# A nanobody against a DUF2019 domain-containing protein

The starting design was a 121-residue nanobody modelled against a mostly helical face of a DUF2019 domain-containing protein from Hyphomicrobiales.

Target sequence: MILSKMPLDKLVDRFEKSCLEQYDASMNFNNSRYNRAFDAMMAVANELRSRPGDQRRSLVSLYDHPNEQVRLKAAIHTLALFSDDAREVLQKLVDDRIFPQSADASGMLRGLDEGTYVPE

Starting nanobody: QVQLVESGGGLVQAGGSLRLSCAASGFTFSTAVMHWYRQAPGKEREWVAAIEGGGGITHYADSVKGRFTISRDNAKNTVYLQMNSLKPEDTAVYYCNVVLRAYGGHRDDYWGQGTQVTVSS

Here is the predicted structure of the unmutated complex.
């Protein structure tokens, strides 16, 4: 199915699945598989962004997901919409020391604070 | 070009200590998460320790917690692994590793050539 015709709930499911694939690929040191899953996730995020009202807002439902990679990516891709809430999700990953996602979250927070990363 | 060069390995008796170094170049060291891995003969490579950029937060595998200390010197672009109370099961080739990605982007892993640590009974 073409992403532009996919229902919102299916897009969120696809985002989740691509994050879970990133997680599994990283645990197996498989960069090619990780990067393909990352590209698939980005395609979904871009489609959500392009929909009226910026439907990346639907990713907020993933903030309490049991998988830390899903929580990490949901927070990152909602920073432009819900800065405080997304930062809180990132900060919790750091505080709970859920490595390696906590290191990615720490790097994002630093980039946001220093202005070297500007969410769009 | 990313380069990672480990040094400081050698032969040591059980209970002894060694300090490994990894000199890094070709990337922004101060913000990168640096890792140590090890691989014993006939075993899969296993993660040992990591140190984050910025705040210097450290992480350890359970098998080395309390005995090994990872540290970094950003002025020298060097990461260290202080290994105390060494056991024969710590015998392995130790590898320095960095995973580079900009703010959750594509992933690139880089590895050093490794340095041998041998712990005798």
């Amino acid at each position: 199915m073409i992403l532009s015709k996919m229902p919102l709930d299916k897009l969120v499911d696809r985002f989740e699945k691509s994050c879970l694939e990133q997680y599994d690929a990283s645990m197996n040191f498989n960069n090619s598989r990780y990067n393909r899953a990352f590209d698939a996730m980005m395609a979904v995020a871009n489609e959500l962004r392009s929909r009226p009202g910026d439907q990346r807002r639907s990713l907020v439902s993933l903030y309490d997901h049991p998988n830390e990679q899903v929580r990490l990516k949901a927070a990152i891709h909602t920073l432009a919409l819900f800065s405080d809430d997304a930062r809180e999700v990132l900060q919790k990953l750091v505080d709970d020391r859920i490595f390696p996602q906590s290191a990615d979250a720490s790097g994002m927070l630093r980039g946001l604070d220093e202005g070297t990363y500007v969410p769009e | 070009q990313v380069q990672l060069v480990e040094s400081g390995g050698g032969l040591v008796q059980a209970g002894g200590s060694l300090r490994l170094s990894c000199a890094a170049s070709g990337f922004t060291f101060s913000t990168a998460v640096m890792h140590w891995y090890r691989q014993a003969p006939g075993k899969e490579r296993e993660w040992v320790a990591a140190i984050e950029g910025g705040g210097g937060i450290t992480h350890y595998a359970d098998s080395v917690k309390g005995r090994f200390t990872i540290s970094r010197d950003n002025a020298k672009n060097t990461v260290y692994l202080q290994m105390n109370s060494l056991k024969p099961e710590d015998t392995a080739v130790y590898y320095c590793n960095v995973v580079l990605r900009a703010y959750g982007g594509h992933r690139d892993d880089y590895w050093g050539q490794g340095t041998q640590v041998t712990v005798s009974s």

All structures here, like every gain, loss or tie in binding, were computed rather than measured. Numbering is sequential along each chain, with no antibody scheme.

The binder's Val33, His35, Trp47, Ala50 and His59 gathered around Phe99 in a target loop, while framework Tyr37 met target Phe29. CDR3 stretched across the helices, from target Ser26 and Asn31 to Thr116 and Tyr117. Each trial changed the parent sequence, meaning the best design up to that point.

## Trial 1: aspartate in place of Glu52

With aspartate in place of Glu52, predicted affinity fell far below that of the parent sequence. The CDR2 glutamate had rested against target Ala103, and the variant could not be placed reliably. Aspartate keeps the charge but is one carbon shorter, so reach may have mattered. Glu52 stayed.

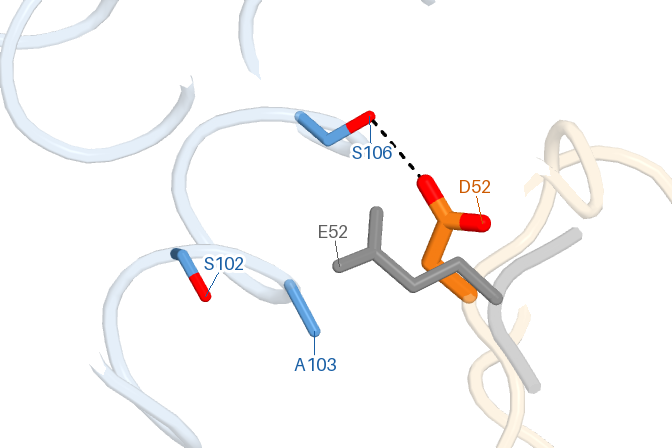
Aspartate (orange) in place of Glu52 (gray), with target Ser102, Ala103 and Ser106 (blue). In every panel, a dashed line is a polar contact in that particular model; only those that persist from model to model count as bonds in the text.

## Trial 2: phenylalanine in place of Tyr103

In the presence of phenylalanine in place of Tyr103, modelled binding appeared unaffected. This CDR3 ring still lay against target Met108, Gly111, Thr116 and Tyr117, but lost its contact with Gly107 and its hydrogen bond to Thr116. The ring probably mattered more than the hydroxyl. The change was not adopted.

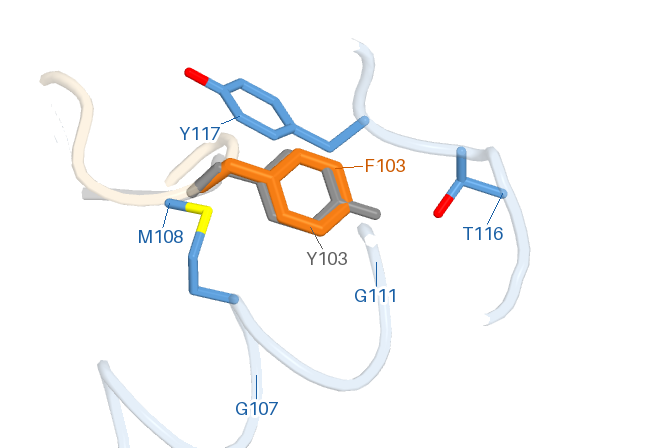
Phenylalanine in place of Tyr103, with target Gly107, Met108, Gly111, Thr116 and Tyr117.

## Trial 3: tyrosine in place of Val33, leucine in place of Glu52 and His59, phenylalanine in place of Tyr103

In terms of predicted binding, tyrosine in place of Val33, leucine in place of both Glu52 and His59, and phenylalanine in place of Tyr103 made the binder far inferior to the parent sequence. Val33 in CDR1 and His59 in CDR2 had both touched target Phe99, and no dependable binding mode remained. Disturbing that patch was a plausible cause, though no single change could be blamed. All were discarded.

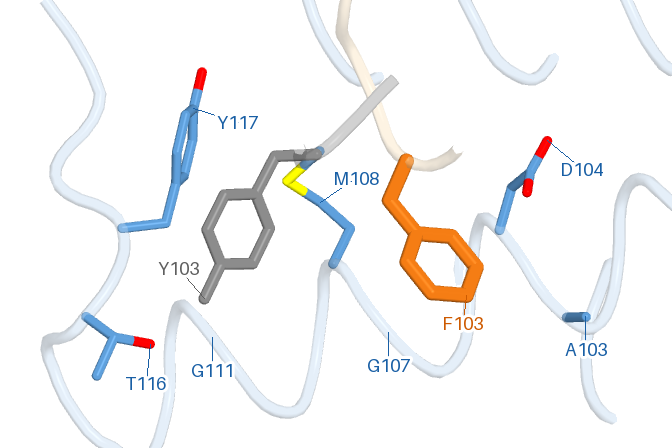
Phenylalanine in place of Tyr103, with target residues including Met108, Thr116 and Tyr117.

## Trial 4: glutamate in place of Thr31

Our model estimated that glutamate in place of Thr31 did not appreciably change binding. The CDR1 threonine had only grazed target Arg110. Despite its complementary charge, glutamate found no lasting partner, and Thr31 was kept.

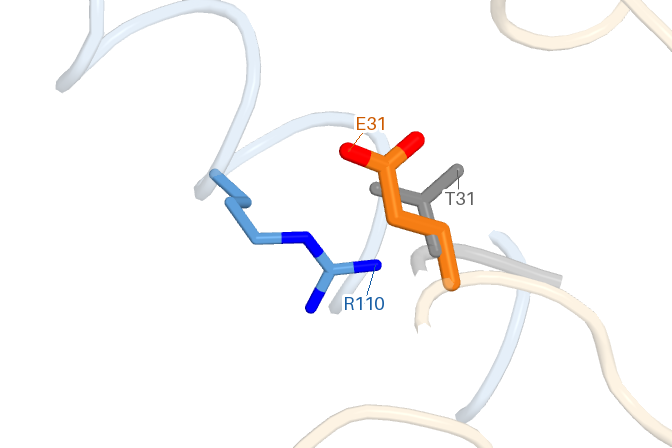
Glutamate in place of Thr31, with target Arg110.

## Trial 5: isoleucine in place of Gly54, serine in place of Thr58

With isoleucine in place of Gly54 and serine in place of Thr58, computed affinity improved over the parent sequence. In CDR2, Ile54 settled against target Arg110, which glycine had hardly reached. Ser58 gave up a faint contact with target Arg97, and binder Tyr103 lost its packing against target Gly107. Isoleucine can cover the hydrocarbon part of an arginine, a possible source of the gain, but neither change was tested alone. Both were carried forward.

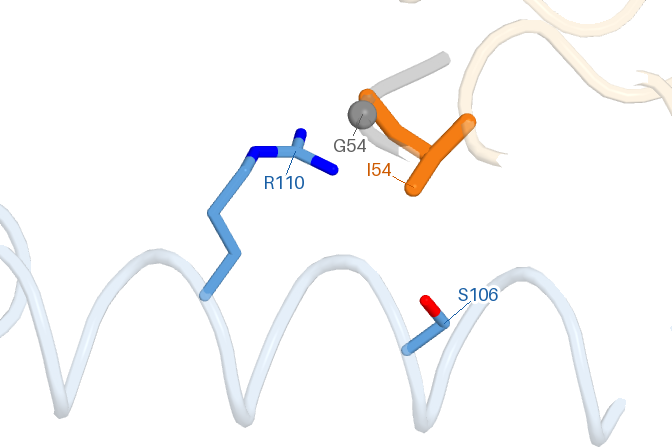
Isoleucine in place of Gly54, with target Ser106 and Arg110.

## Trial 6: methionine in place of His59

In the presence of methionine in place of His59, modelled binding appeared greatly diminished. The histidine had leaned on target Phe99, whereas the variant had no convincing placement. A flexible chain may have been a poor substitute for a flat, polar ring, and His59 stayed.

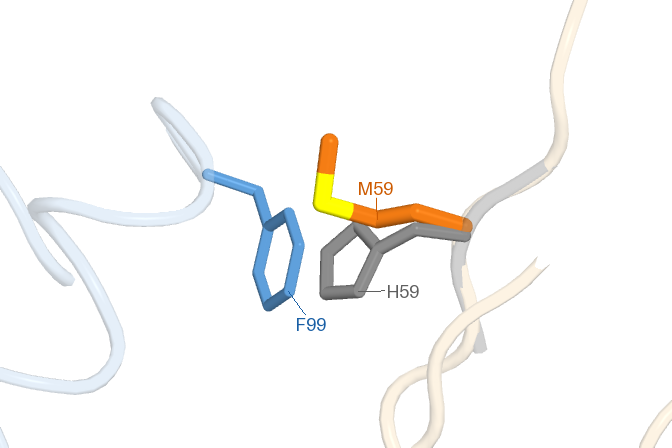
Methionine in place of His59, overlaid on the parent's pose, with target Phe99.

## Trial 7: threonine in place of Gly55, tyrosine in place of Ile57, leucine in place of Val99, glutamate in place of Asp108

For binding the target, threonine in place of Gly55, tyrosine in place of Ile57, leucine in place of Val99 and glutamate in place of Asp108 were predicted to make the binder superior to the parent sequence. Tyr57 in CDR2 lay against target Arg97, which isoleucine had only brushed; an aromatic face suits arginine's flat, charged end. The other positions went from no stable contact to light ones: Thr55 with target Val94 and Ser106, and CDR3's Leu99 and Glu108 with target Asn31.

Binder Glu52 gained packing against target Phe99 and a hydrogen bond to Ser102, and binder Ile54 reached target Ser106. Packing was lost between binder Trp47 and target Phe99, and between binder Asp109 and target Asn31. A closer CDR2 fit may explain the gain, but the credit belonged to the whole set, which was carried forward.

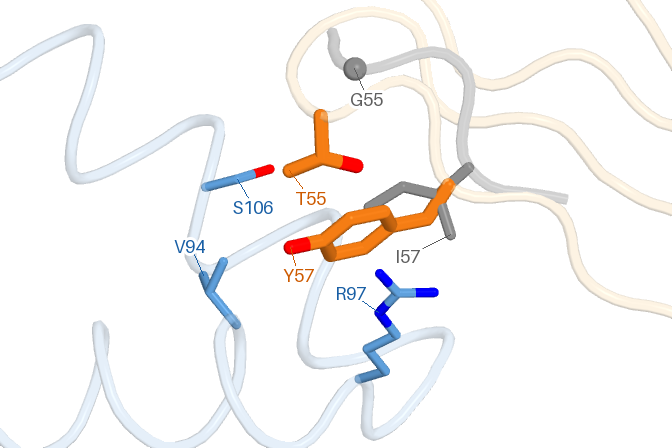
Tyrosine in place of Ile57 and threonine in place of Gly55, with target Val94, Arg97 and Ser106.

## Trial 8: tyrosine in place of Glu52

Our model estimated that tyrosine in place of Glu52 sharply diminished binding. Glutamate had fitted against target Phe99 and Ala103 while hydrogen bonding to Ser102, and the variant yielded no trustworthy complex. Since the shorter aspartate also fared badly, this site seemed to need glutamate's particular length and polarity. The change was dropped.

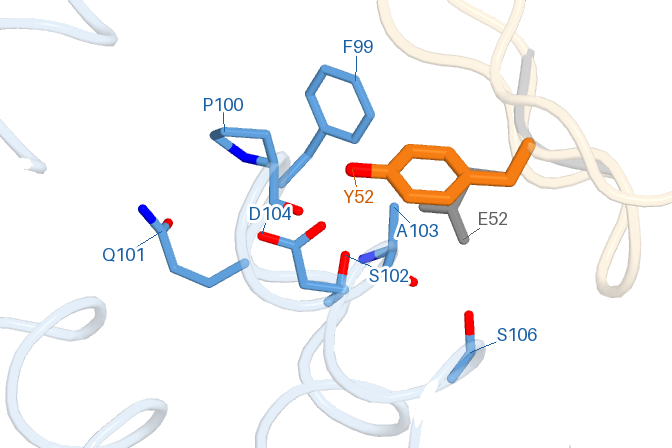
Tyrosine in place of Glu52, overlaid on the parent's pose, with target residues including Phe99, Ser102 and Ala103.

## Trial 9: proline in place of Ser58

With proline in place of Ser58, the predicted affinity of the parent sequence was retained. Neither residue made a persistent target contact, which may be why CDR2 tolerated the more rigid proline. Ser58 remained.

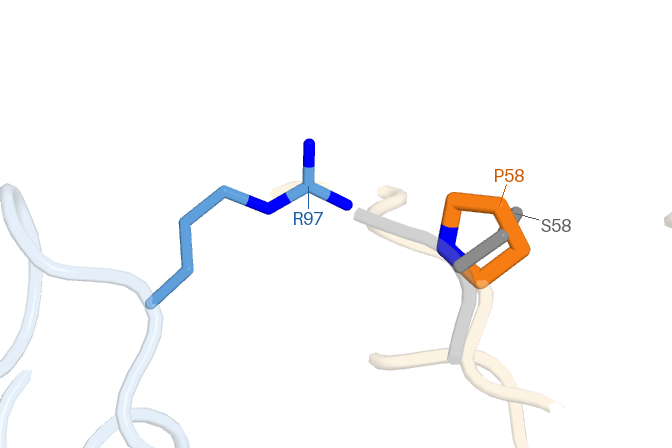
Proline in place of Ser58, with target Arg97.

## Trial 10: proline in place of Ile54, isoleucine in place of Tyr57

With proline in place of Ile54 and isoleucine in place of Tyr57, computed binding appeared diminished. Proline still met target Arg110 but no longer Ser106, and isoleucine only skimmed target Arg97. Among other losses was the hydrogen bond from binder Glu52 to target Ser102. CDR2 apparently fitted less closely, though the two effects could not be separated. Neither change was kept.

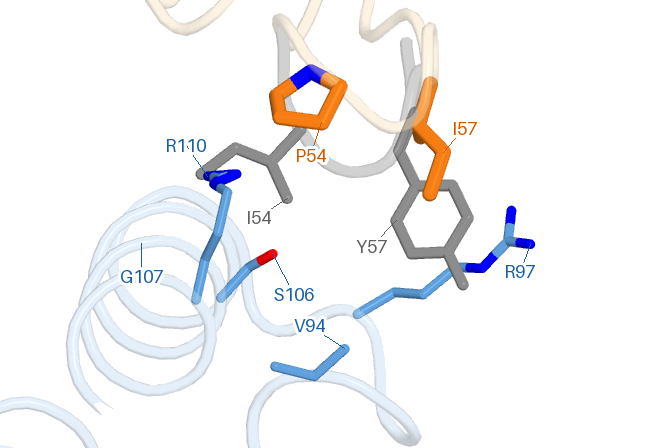
Proline in place of Ile54 and isoleucine in place of Tyr57, with target residues including Arg97, Ser106 and Arg110.

## Trial 11: lysine in place of Arg107

In terms of expected binding, lysine in place of Arg107 left the binder on par with the parent sequence. This CDR3 lysine preserved the hydrogen bond to target Ser26, the packing against Asn31 and Tyr34, and the backbone hydrogen bond to Asn35. The salt bridge to target Asp104 disappeared, while binder Arg101 gained a hydrogen bond to target Tyr34. A long, positive side chain seemed sufficient, but Arg107 stayed.

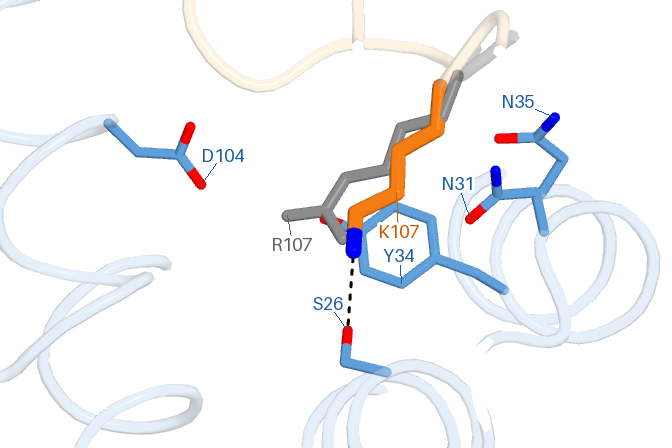
Lysine in place of Arg107, with target Ser26, Asn31, Tyr34, Asn35 and Asp104.

## Trial 12: glycine in place of Arg101, serine in place of Arg107

Our model estimated that glycine in place of Arg101 with serine in place of Arg107 severely weakened binding. Both CDR3 arginines had formed salt bridges with target Asp104. Gly101 made no stable contact, Ser107 kept only the backbone hydrogen bond to target Asn35, and the binder shifted. Lost charge pairing, lost packing or a looser loop could each have contributed. The pair was rejected.

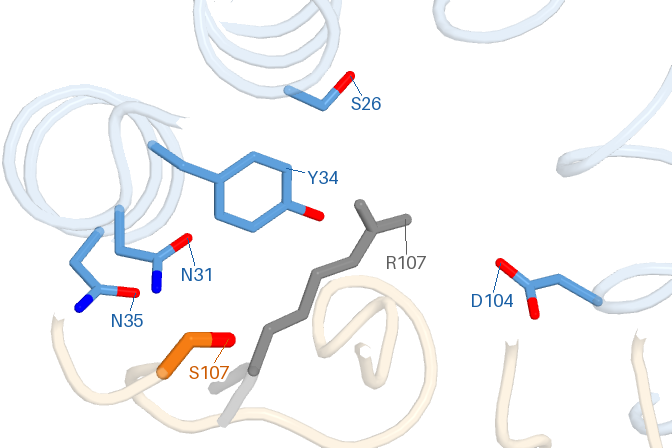
Serine in place of Arg107, with target Ser26, Asn31, Tyr34, Asn35 and Asp104.

## Trial 13: leucine in place of His59

With leucine in place of His59, predicted affinity dropped steeply versus the parent sequence. Without the histidine beside target Phe99, the binder's position became uncertain. Together with the methionine result, this suggested that hydrophobicity alone was not enough here. His59 was retained.

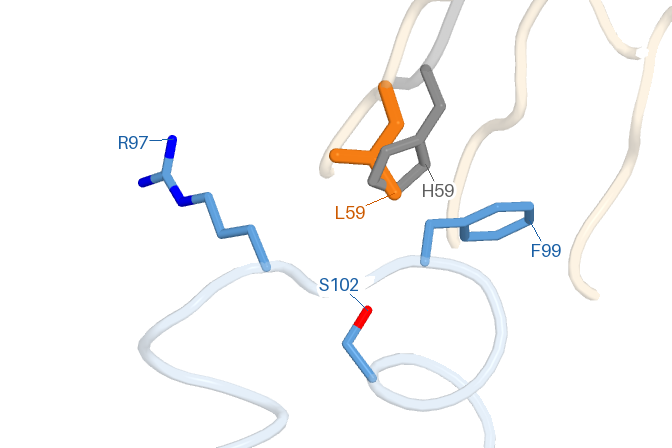
Leucine in place of His59, overlaid on the parent's pose, with target Arg97, Phe99 and Ser102.

## Trial 14: alanine in place of Gly105

In the presence of alanine in place of Gly105, modelled binding appeared essentially unchanged. Either residue at this CDR3 position made only glancing contact with target Phe38, so the methyl group seemed to fit without adding much. It was not carried forward.

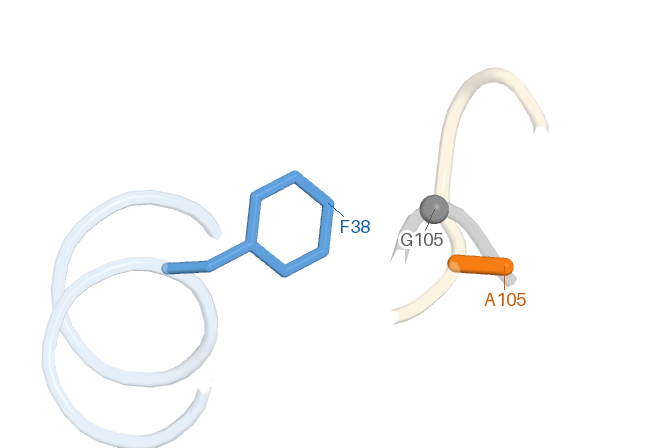
Alanine in place of Gly105, with target Phe38.

## Trial 15: serine in place of Arg101

In terms of predicted binding, serine in place of Arg101 made the binder superior to the parent sequence. The arginine's salt bridge to target Asp104 vanished and serine formed no lasting contact, so the local contacts did not explain the gain. Farther away, binder Glu52 gained packing against target Ser102, and binder Tyr57 pressed against target Val94 and hydrogen bonded to its backbone. With binder Arg107 already paired to Asp104, a second arginine may have been dispensable. The change was adopted.

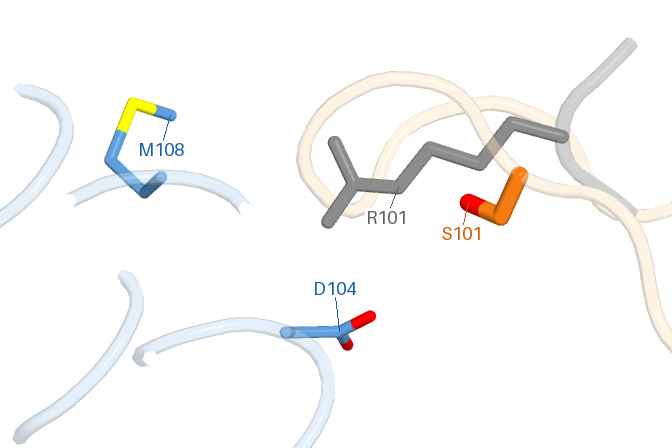
Serine in place of Arg101, with target Asp104 and Met108.

## The resulting design

The best design came from trial 15 and was predicted to bind far better than the start. It carried Ile54, Thr55, Tyr57, Ser58, Leu99, Ser101 and Glu108.

Final nanobody: QVQLVESGGGLVQAGGSLRLSCAASGFTFSTAVMHWYRQAPGKEREWVAAIEGITGYSHYADSVKGRFTISRDNAKNTVYLQMNSLKPEDTAVYYCNVLLSAYGGHREDYWGQGTQVTVSS

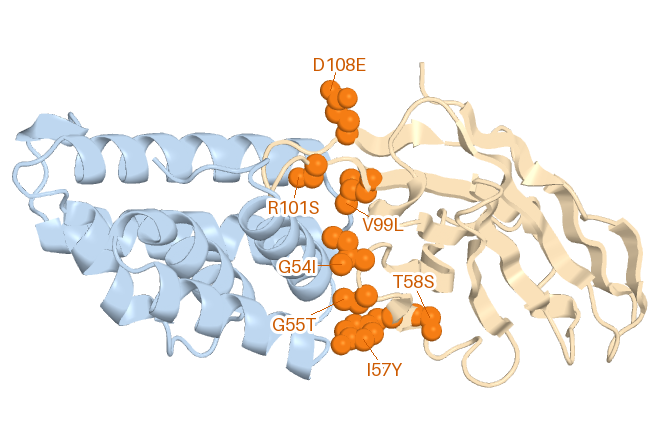
The final complex, with the target pale blue, the binder pale orange and side chains that differ from the start as orange spheres.

## What this target wants from a binder

The predictions favored surrounding target Phe99 with binder Val33, Ala50, Glu52 and His59, while framework Tyr37 and Trp47 met target Phe29. In CDR2 they favored a branched hydrophobic residue at 54 against target Ser106 and Arg110, and tyrosine at 57 against target Val94 and Arg97, although neither was tested alone.

In CDR3, the favored designs had an aromatic ring at 103 against target Met108 and Tyr117, and a long, positive side chain at 107 along target Ser26, Asn31 and Tyr34. Serine was preferred to arginine at binder position 101. Binder Gly104, His106 and Asp109 supplied hydrogen bonds but were never varied, and the single changes at peripheral positions 31, 58 and 105 made little difference.

The predictions argued against shortening or enlarging Glu52, exchanging His59 for a nonaromatic hydrophobic residue, and replacing both Arg101 and Arg107 with small residues at once.